The target was a Dabb family protein from Pseudomonadota.

Target sequence: MLQHIVQLGFKKDLTETDHAFIAQQCDLLKQAIPGLLDMRFVANESNRTPEFSHAFVATFSELQAHDLYQAAPEHDALRQFVAEHKTRLVVLDFTV

Starting minibinder sequence: HNSLISRAEYKRRRRAIFQKHVARVKASRKRFAARMRSRGEPAEELILVPKDPADKAEARREQREIMRELMRELAELERLYQ

Modelled complex:
Amino acid sequence: MLQHIVQLGFKKDLTETDHAFIAQQCDLLKQAIPGLLDMRFVANESNRTPEFSHAFVATFSELQAHDLYQAAPEHDALRQFVAEHKTRLVVLDFTV
Amino acid sequence: HNSLISRAEYKRRRRAIFQKHVARVKASRKRFAARMRSRGEPAEELILVPKDPADKAEARREQREIMRELMRELAELERLYQ
């Protein structure tokens, strides 16, 4: 299984509407992408890296499901939101 | 177990199914990116949604069809590995 973690900082404080939108997009992607087993958006509770306020945590059954996720049009709305509002982004991928 | 194929064969076929359809999605997005550029629309990798309504509808239909075919092939494969 592949774990895909995307840590993010944002230009603004995320509103309740922003969180509802992100949650809806995570649910859409889990439904639409074969091999995307779980996808969550979580707050960074550590004060060591305050520049990263949140993370996406995704679990894929296999490497190729991650490639499908990255290429899939169902990802576009969330991708656009991130592109518009992020200050920084780092990725950690590992197999379990 | 009643699997009609080995675990190794199942994993190999599953990977091939994903690879095939990922390539098809990437080819589709490349074609629509070229159309976006010809219309003067931003076509950066991170934001690759046509603004032209006809192009947007066509891209959605094409990529939904690719996803349906992927799901069908995966379902067929799962029946062999039960």

All structures and binding outcomes here are a computer model's predictions, not measurements.

The first step, F18K, greatly reduced predicted binding. Phe18, on the binder's first helix, had rested against the target's Pro34, Glu62, Gln64, Ala65 and Leu68, and with lysine there the model could not place the binder reliably. Burying a charge against this partly nonpolar patch was probably too costly. The starting design remained the current lead.

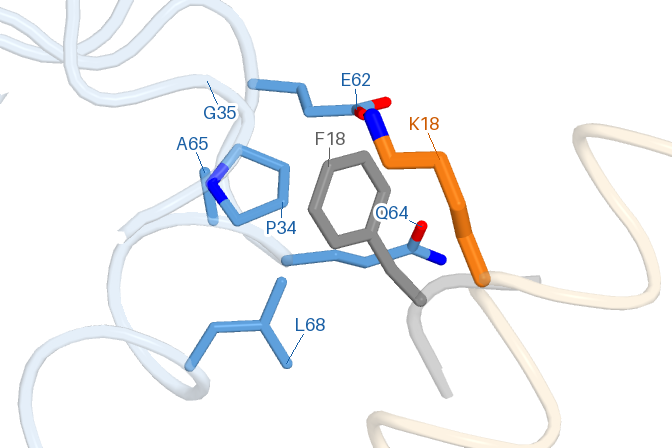
F18K beside target Pro34, Glu62, Gln64, Ala65 and Leu68, with the old side chain in gray, the new one in orange and the target's residues in blue. The close-ups each come from a single predicted structure, whose polar contacts are dashed; the text follows the consensus of the predictions, so the two can differ.

With V25A/I47L/V49E/A59Y, the modelled interaction got weaker, and the set was dropped. The binder's Val25 had touched target Ala71, and its loop residues Ile47 and Val49 had touched Gln80 and Asp76, while Ala59 had no regular partner. The variant had no dependable binding position. Glu49 may have been repelled by the target's Asp76, but simultaneous mutations cannot be judged separately.

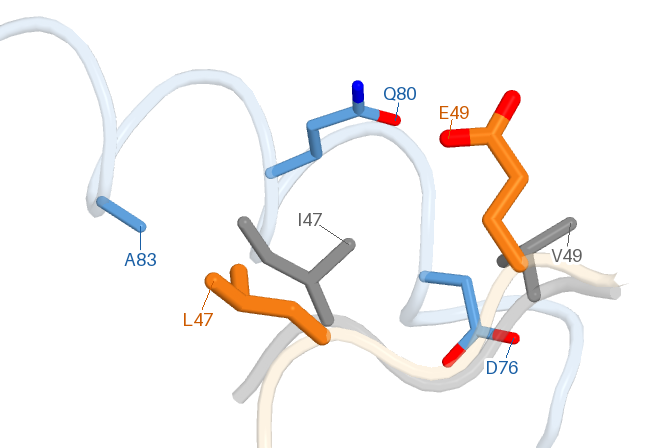
I47L and V49E, overlaid on the earlier pose near target Asp76, Gln80 and Ala83.

R29H/L46F/L48P/M67W was predicted to impair binding and was not kept. The binder's Arg29 had formed a salt bridge with target Asp76, Leu46 had lain against Arg79 and Ala83, Leu48 had grazed Asp76, and Met67, on the second helix, had covered Pro34 and Leu68. No convincing complex emerged afterward. A lost charge pair, a loop constrained by proline or crowding by tryptophan could each have contributed.

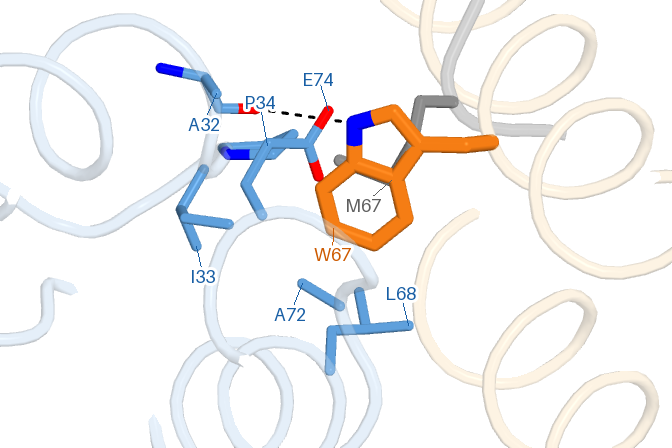
M67W among target Pro34, Leu68, Ala72 and Glu74.

I47L on its own made the modelled interaction much stronger. Moving the side chain's branch point shifted this loop residue from the target's Gln80 onto Arg79 and Ala83. The backbone of binder Leu46 also gained a hydrogen bond to Arg79, and binder Met67 reached Ala72 and Pro73, suggesting a better fit beyond the loop itself. This variant became the current lead, showing that a useful mutation can be masked by its companions, as it had been in the second step.

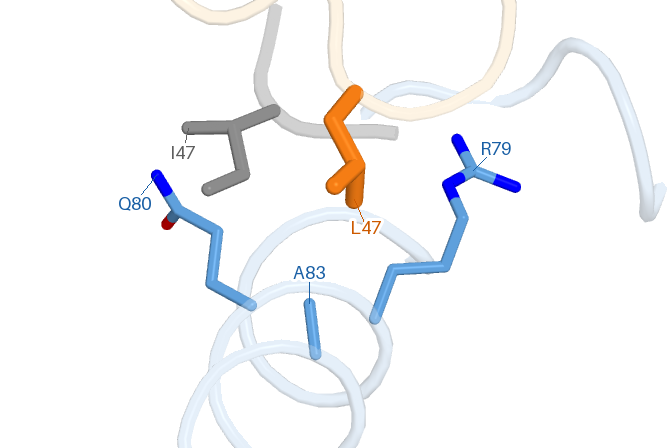
I47L next to target Arg79, Gln80 and Ala83.

Next came L70K, which was predicted to be very harmful. Leu70, on the binder's second helix, had nestled against the target's Pro34 and Leu68, and the lysine variant found no settled placement. Neither of those target side chains can compensate a charge removed from water, which likely explains the result. Leu70 stayed.

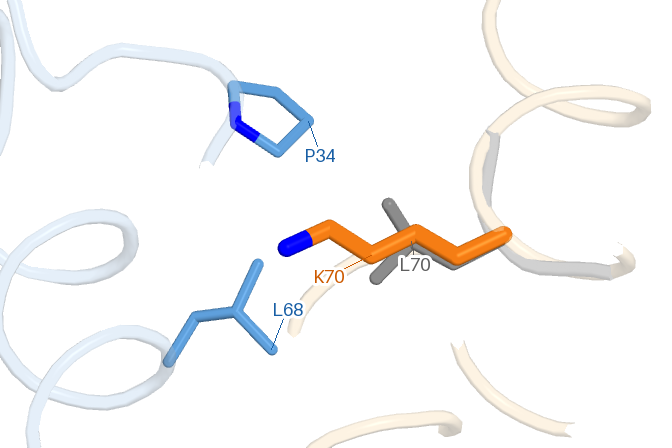
L70K, superimposed on the earlier pose beside target Pro34 and Leu68.

V22K left the design far less likely to bind, by the model, and was discarded. Val22 had met the target's Leu68 from the binder's first helix, whereas the variant could not be docked with confidence. Lysine had now fared badly at three positions around Leu68, pointing to a hydrophobic center in the interface.

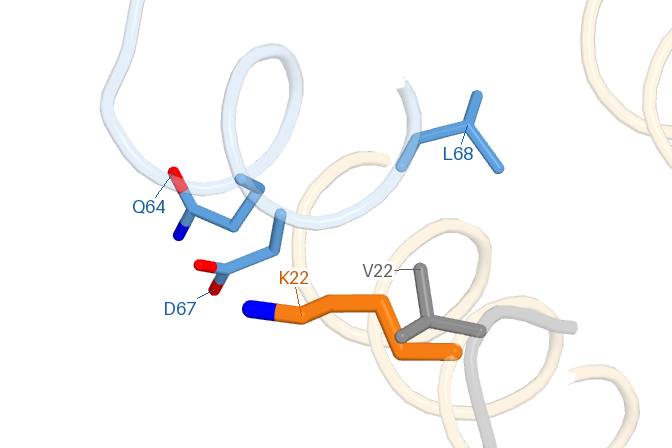
V22K, laid over the earlier pose near target Gln64, Asp67 and Leu68.

The pair Q19N/M71R greatly improved predicted binding. The binder's Met71 had simply leaned on target Pro34. Arginine kept that contact and added a hydrogen bond to the backbone of Ala32 and a salt bridge with Glu74, a combination suited to its long carbon stem and charged tip. Binder Asn19 only brushed Gln64, where Gln19 had made no lasting contact. Arg71 therefore looked like the main contributor, although neither mutation was tested alone. Both entered the current lead.

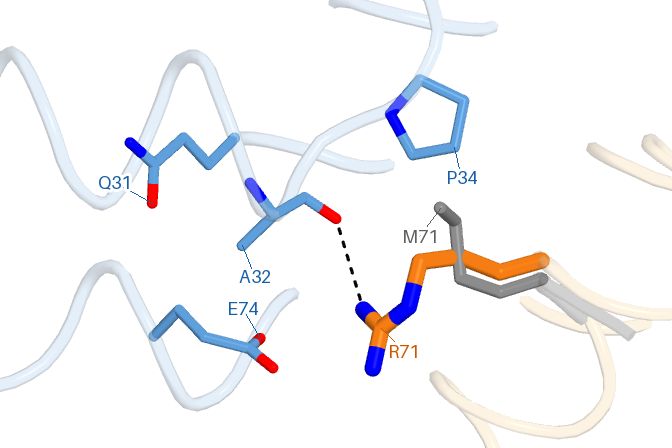
M71R with target Gln31, Ala32, Pro34 and Glu74.

After R15Q, predicted binding was essentially unchanged. Arginine and glutamine at this first-helix position both lay against the target's Gln64, so the positive charge seemed to add little. The current lead retained Arg15.

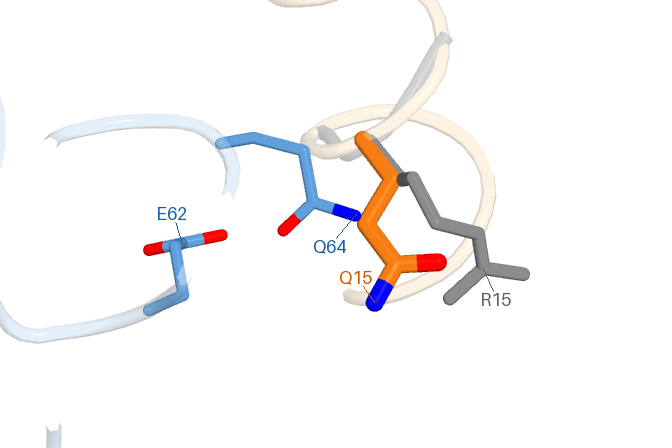
R15Q alongside target Glu62 and Gln64.

V22I/L47S/Q63V/R64Y weakened the modelled interaction sharply and was set aside. On the binder, Ile22 added target Gln64 to its contacts with Asp67 and Leu68, and Val63 stayed on Pro73. However, Ser47 lost Arg79 and scarcely reached Gq80, and Tyr64 gave up arginine's contact with Pro73. Although a few contacts appeared elsewhere, binder Val49 left Asp76, and binder Arg29 lost its hydrogen bonds to the backbone of Ala71 and Ala72. Some of the damage may thus have arisen at residues that were never mutated.

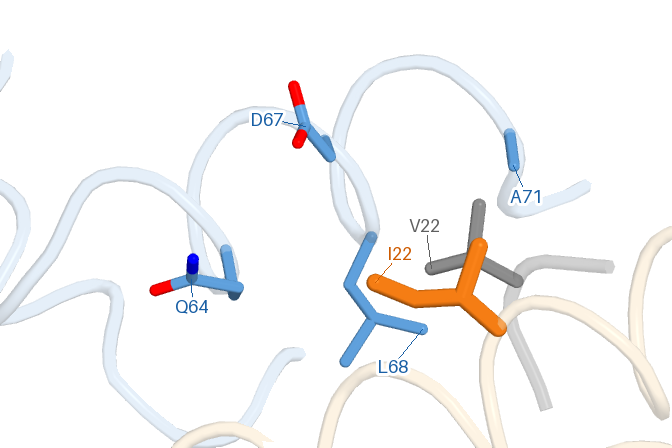
V22I facing target Gln64, Asp67, Leu68 and Ala71.

The step F18L/L46R/Q63E/R71K was predicted to impair binding severely, so the current lead stood. The binder's Leu18 kept only Glu62 and Gln64 of phenylalanine's target partners. Lys71 touched Ala32 but lacked arginine's hydrogen bond, salt bridge and Pro34 contact. Binder Arg46 made a backbone hydrogen bond to target Arg79 while bringing like charges together, and binder Glu63 sat near the similarly negative Asp76. Arg29 again lost its bonds to the target backbone. Repulsion and missing polar contacts were both plausible causes.

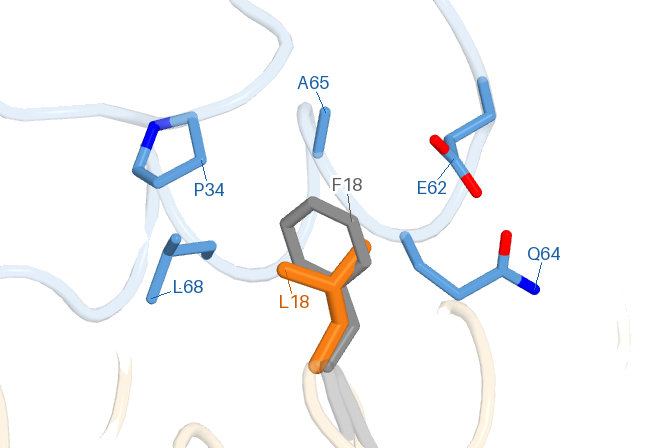
F18L against target Pro34, Glu62, Gln64, Ala65 and Leu68.

R14Y/N19E/V25A/R29K cut predicted binding drastically and was rejected. It removed the binder's Arg14, which had paired with target Glu62, and Arg29, which had bridged Asp76 and the backbone of Ala71 and Ala72. It also shortened Val25 over Ala71 and introduced an acid near Gln64. Without a trustworthy structure for the variant, these effects could not be disentangled.

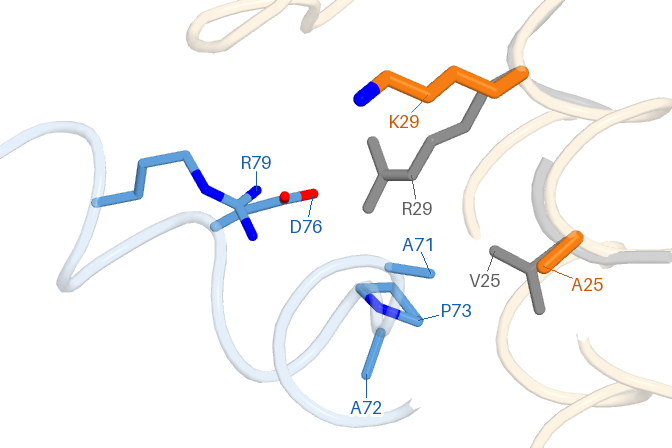
R29K and V25A, placed on the earlier pose by target Ala71, Ala72, Asp76 and Arg79.

With F18L/V22I/L47T/R64L, the design was more likely to bind, by the model, and it became the current lead. The binder's Leu64 covered target Glu74 as well as Pro73, and Ile22 extended to Gln64. Leu18 kept only Glu62 and Gln64, and Thr47 only Arg79. Elsewhere, binder Lys26 met Ala71 and binder Arg60 hydrogen-bonded to the backbone of Pro73. F18L and V22I had each appeared in a rejected set, but here the polar contacts of Arg29 and Arg71 survived, perhaps allowing the new packing to outweigh what was lost.

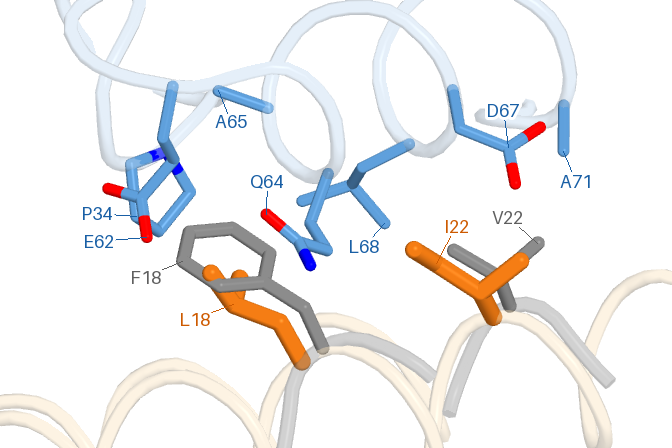
F18L and V22I near target Pro34, Glu62, Gln64, Asp67 and Leu68.

L64Y was predicted to be harmless, with no real gain. Tyrosine lay on the target's Pro73 and Glu74 just as leucine had, suggesting room for either shape. The hydrogen bond from binder Arg60 to Pro73 disappeared at little apparent cost. Leu64 was kept.

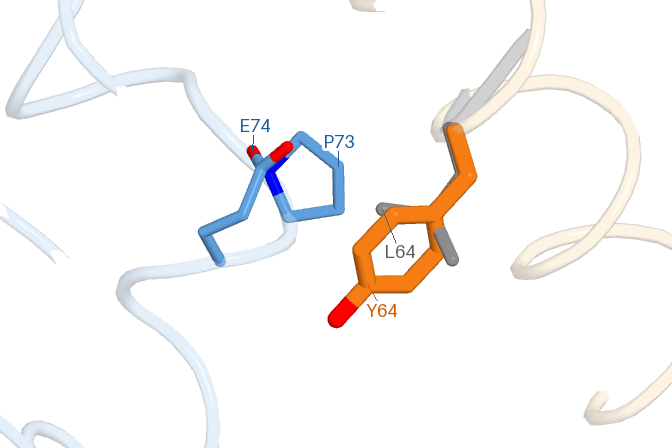
L64Y over target Pro73 and Glu74.

Under K26H/R29H/T47E/R71M, the modelled interaction became far weaker, and the current lead held. The binder lost both arginines that had hydrogen-bonded to the target at Ala32, Ala71 and Ala72, along with Lys26 on Ala71 and Thr47 on Arg79. No reliable arrangement remained. Histidine is short and mostly neutral and methionine is nonpolar, so neither was likely to replace arginine's salt bridges.

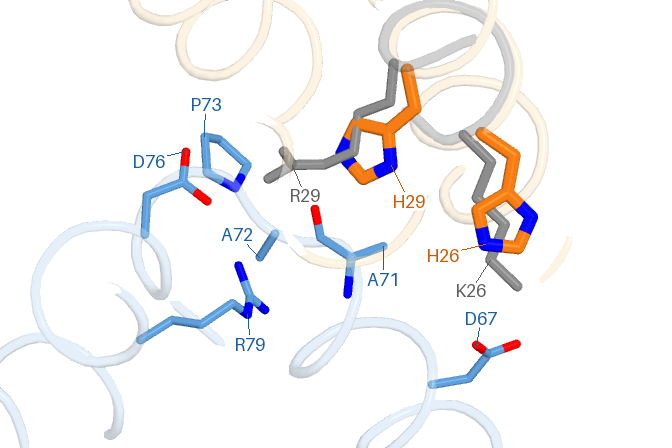
R29H and K26H, mapped onto the earlier pose near target Asp67, Ala71, Ala72 and Asp76.

R14M/K26Q/V49I/R60I reduced predicted binding and was not adopted. The binder's Met14 still touched target Glu62 but could not form a salt bridge, Gln26 only skimmed Ala71, and Ile60 lost the bond to Pro73, while Ile49 remained on Asp76. Binder Lys11 and Arg15 formed new salt bridges with Glu62 as Leu18 lost touch with it, but these apparently did not offset the combined losses.

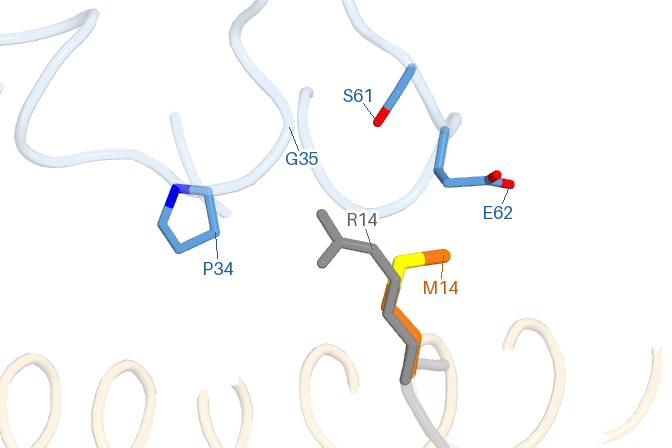
R14M close to target Pro34, Gly35, Ser61 and Glu62.

R29K/L70F was predicted to be strongly harmful, and neither mutation was carried forward. The model offered no credible complex. Lysine preserved the charge of binder Arg29, but its single amino group may have been unable to span the target's Asp76 and the backbone of Ala71 and Ala72. Alternatively, phenylalanine may have been too bulky where binder Leu70 had met Leu68.

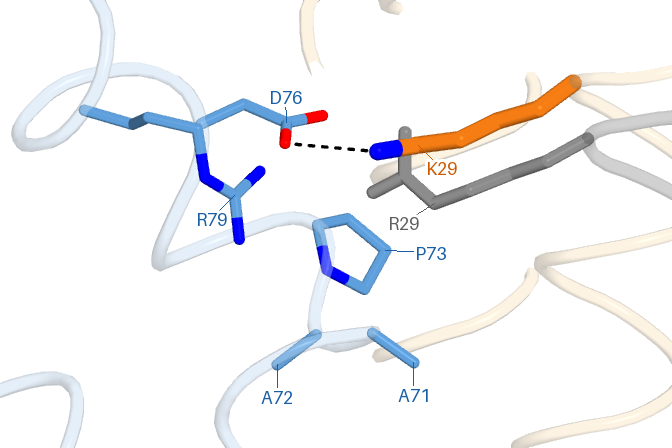
R29K amid target Ala71, Ala72, Pro73, Asp76 and Arg79.

The best design overall came from the twelfth step. It differed from the start by F18L/Q19N/V22I/I47T/R64L/M71R, with much improved predicted binding and a confidently modelled interface.

Final sequence: HNSLISRAEYKRRRRAILNKHIARVKASRKRFAARMRSRGEPAEELTLVPKDPADKAEARREQLEIMRELRRELAELERLYQ

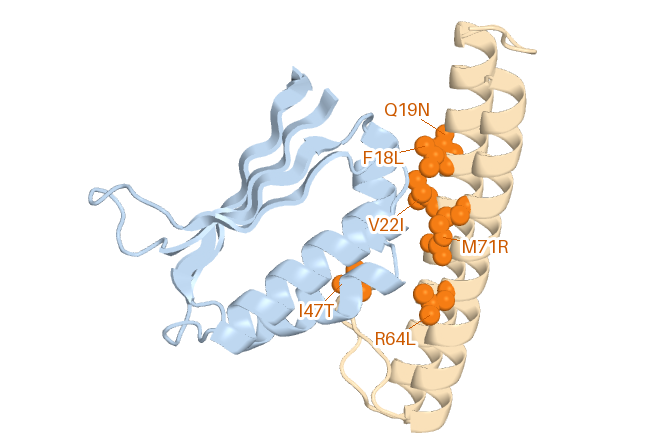
The whole final complex, with the target in pale blue, the binder in pale orange and side chains that differ from the start as orange spheres.

Taken together, the predictions favored nonpolar side chains at binder positions 18, 22, 67 and 70, on and around the target's Leu68 patch, with binder Leu74 covering Pro34. They favored arginine at binder positions 29 and 71, each joining a target acid (Asp76 or Glu74) to nearby backbone, although neither was ever changed alone. Binder Arg14 supplied a further salt bridge to Glu62. At loop position 47, facing target Arg79, leucine outperformed isoleucine and threonine was acceptable in combination. Position 64 took leucine or tyrosine, and position 15 arginine or glutamine. The clearest thing to avoid was lysine at 18, 22 or 70. Less certainly, the predictions also argued against acids near the target's Asp76, extra positive charge near its Arg79, and any change that pulled binder Arg29 off the target backbone.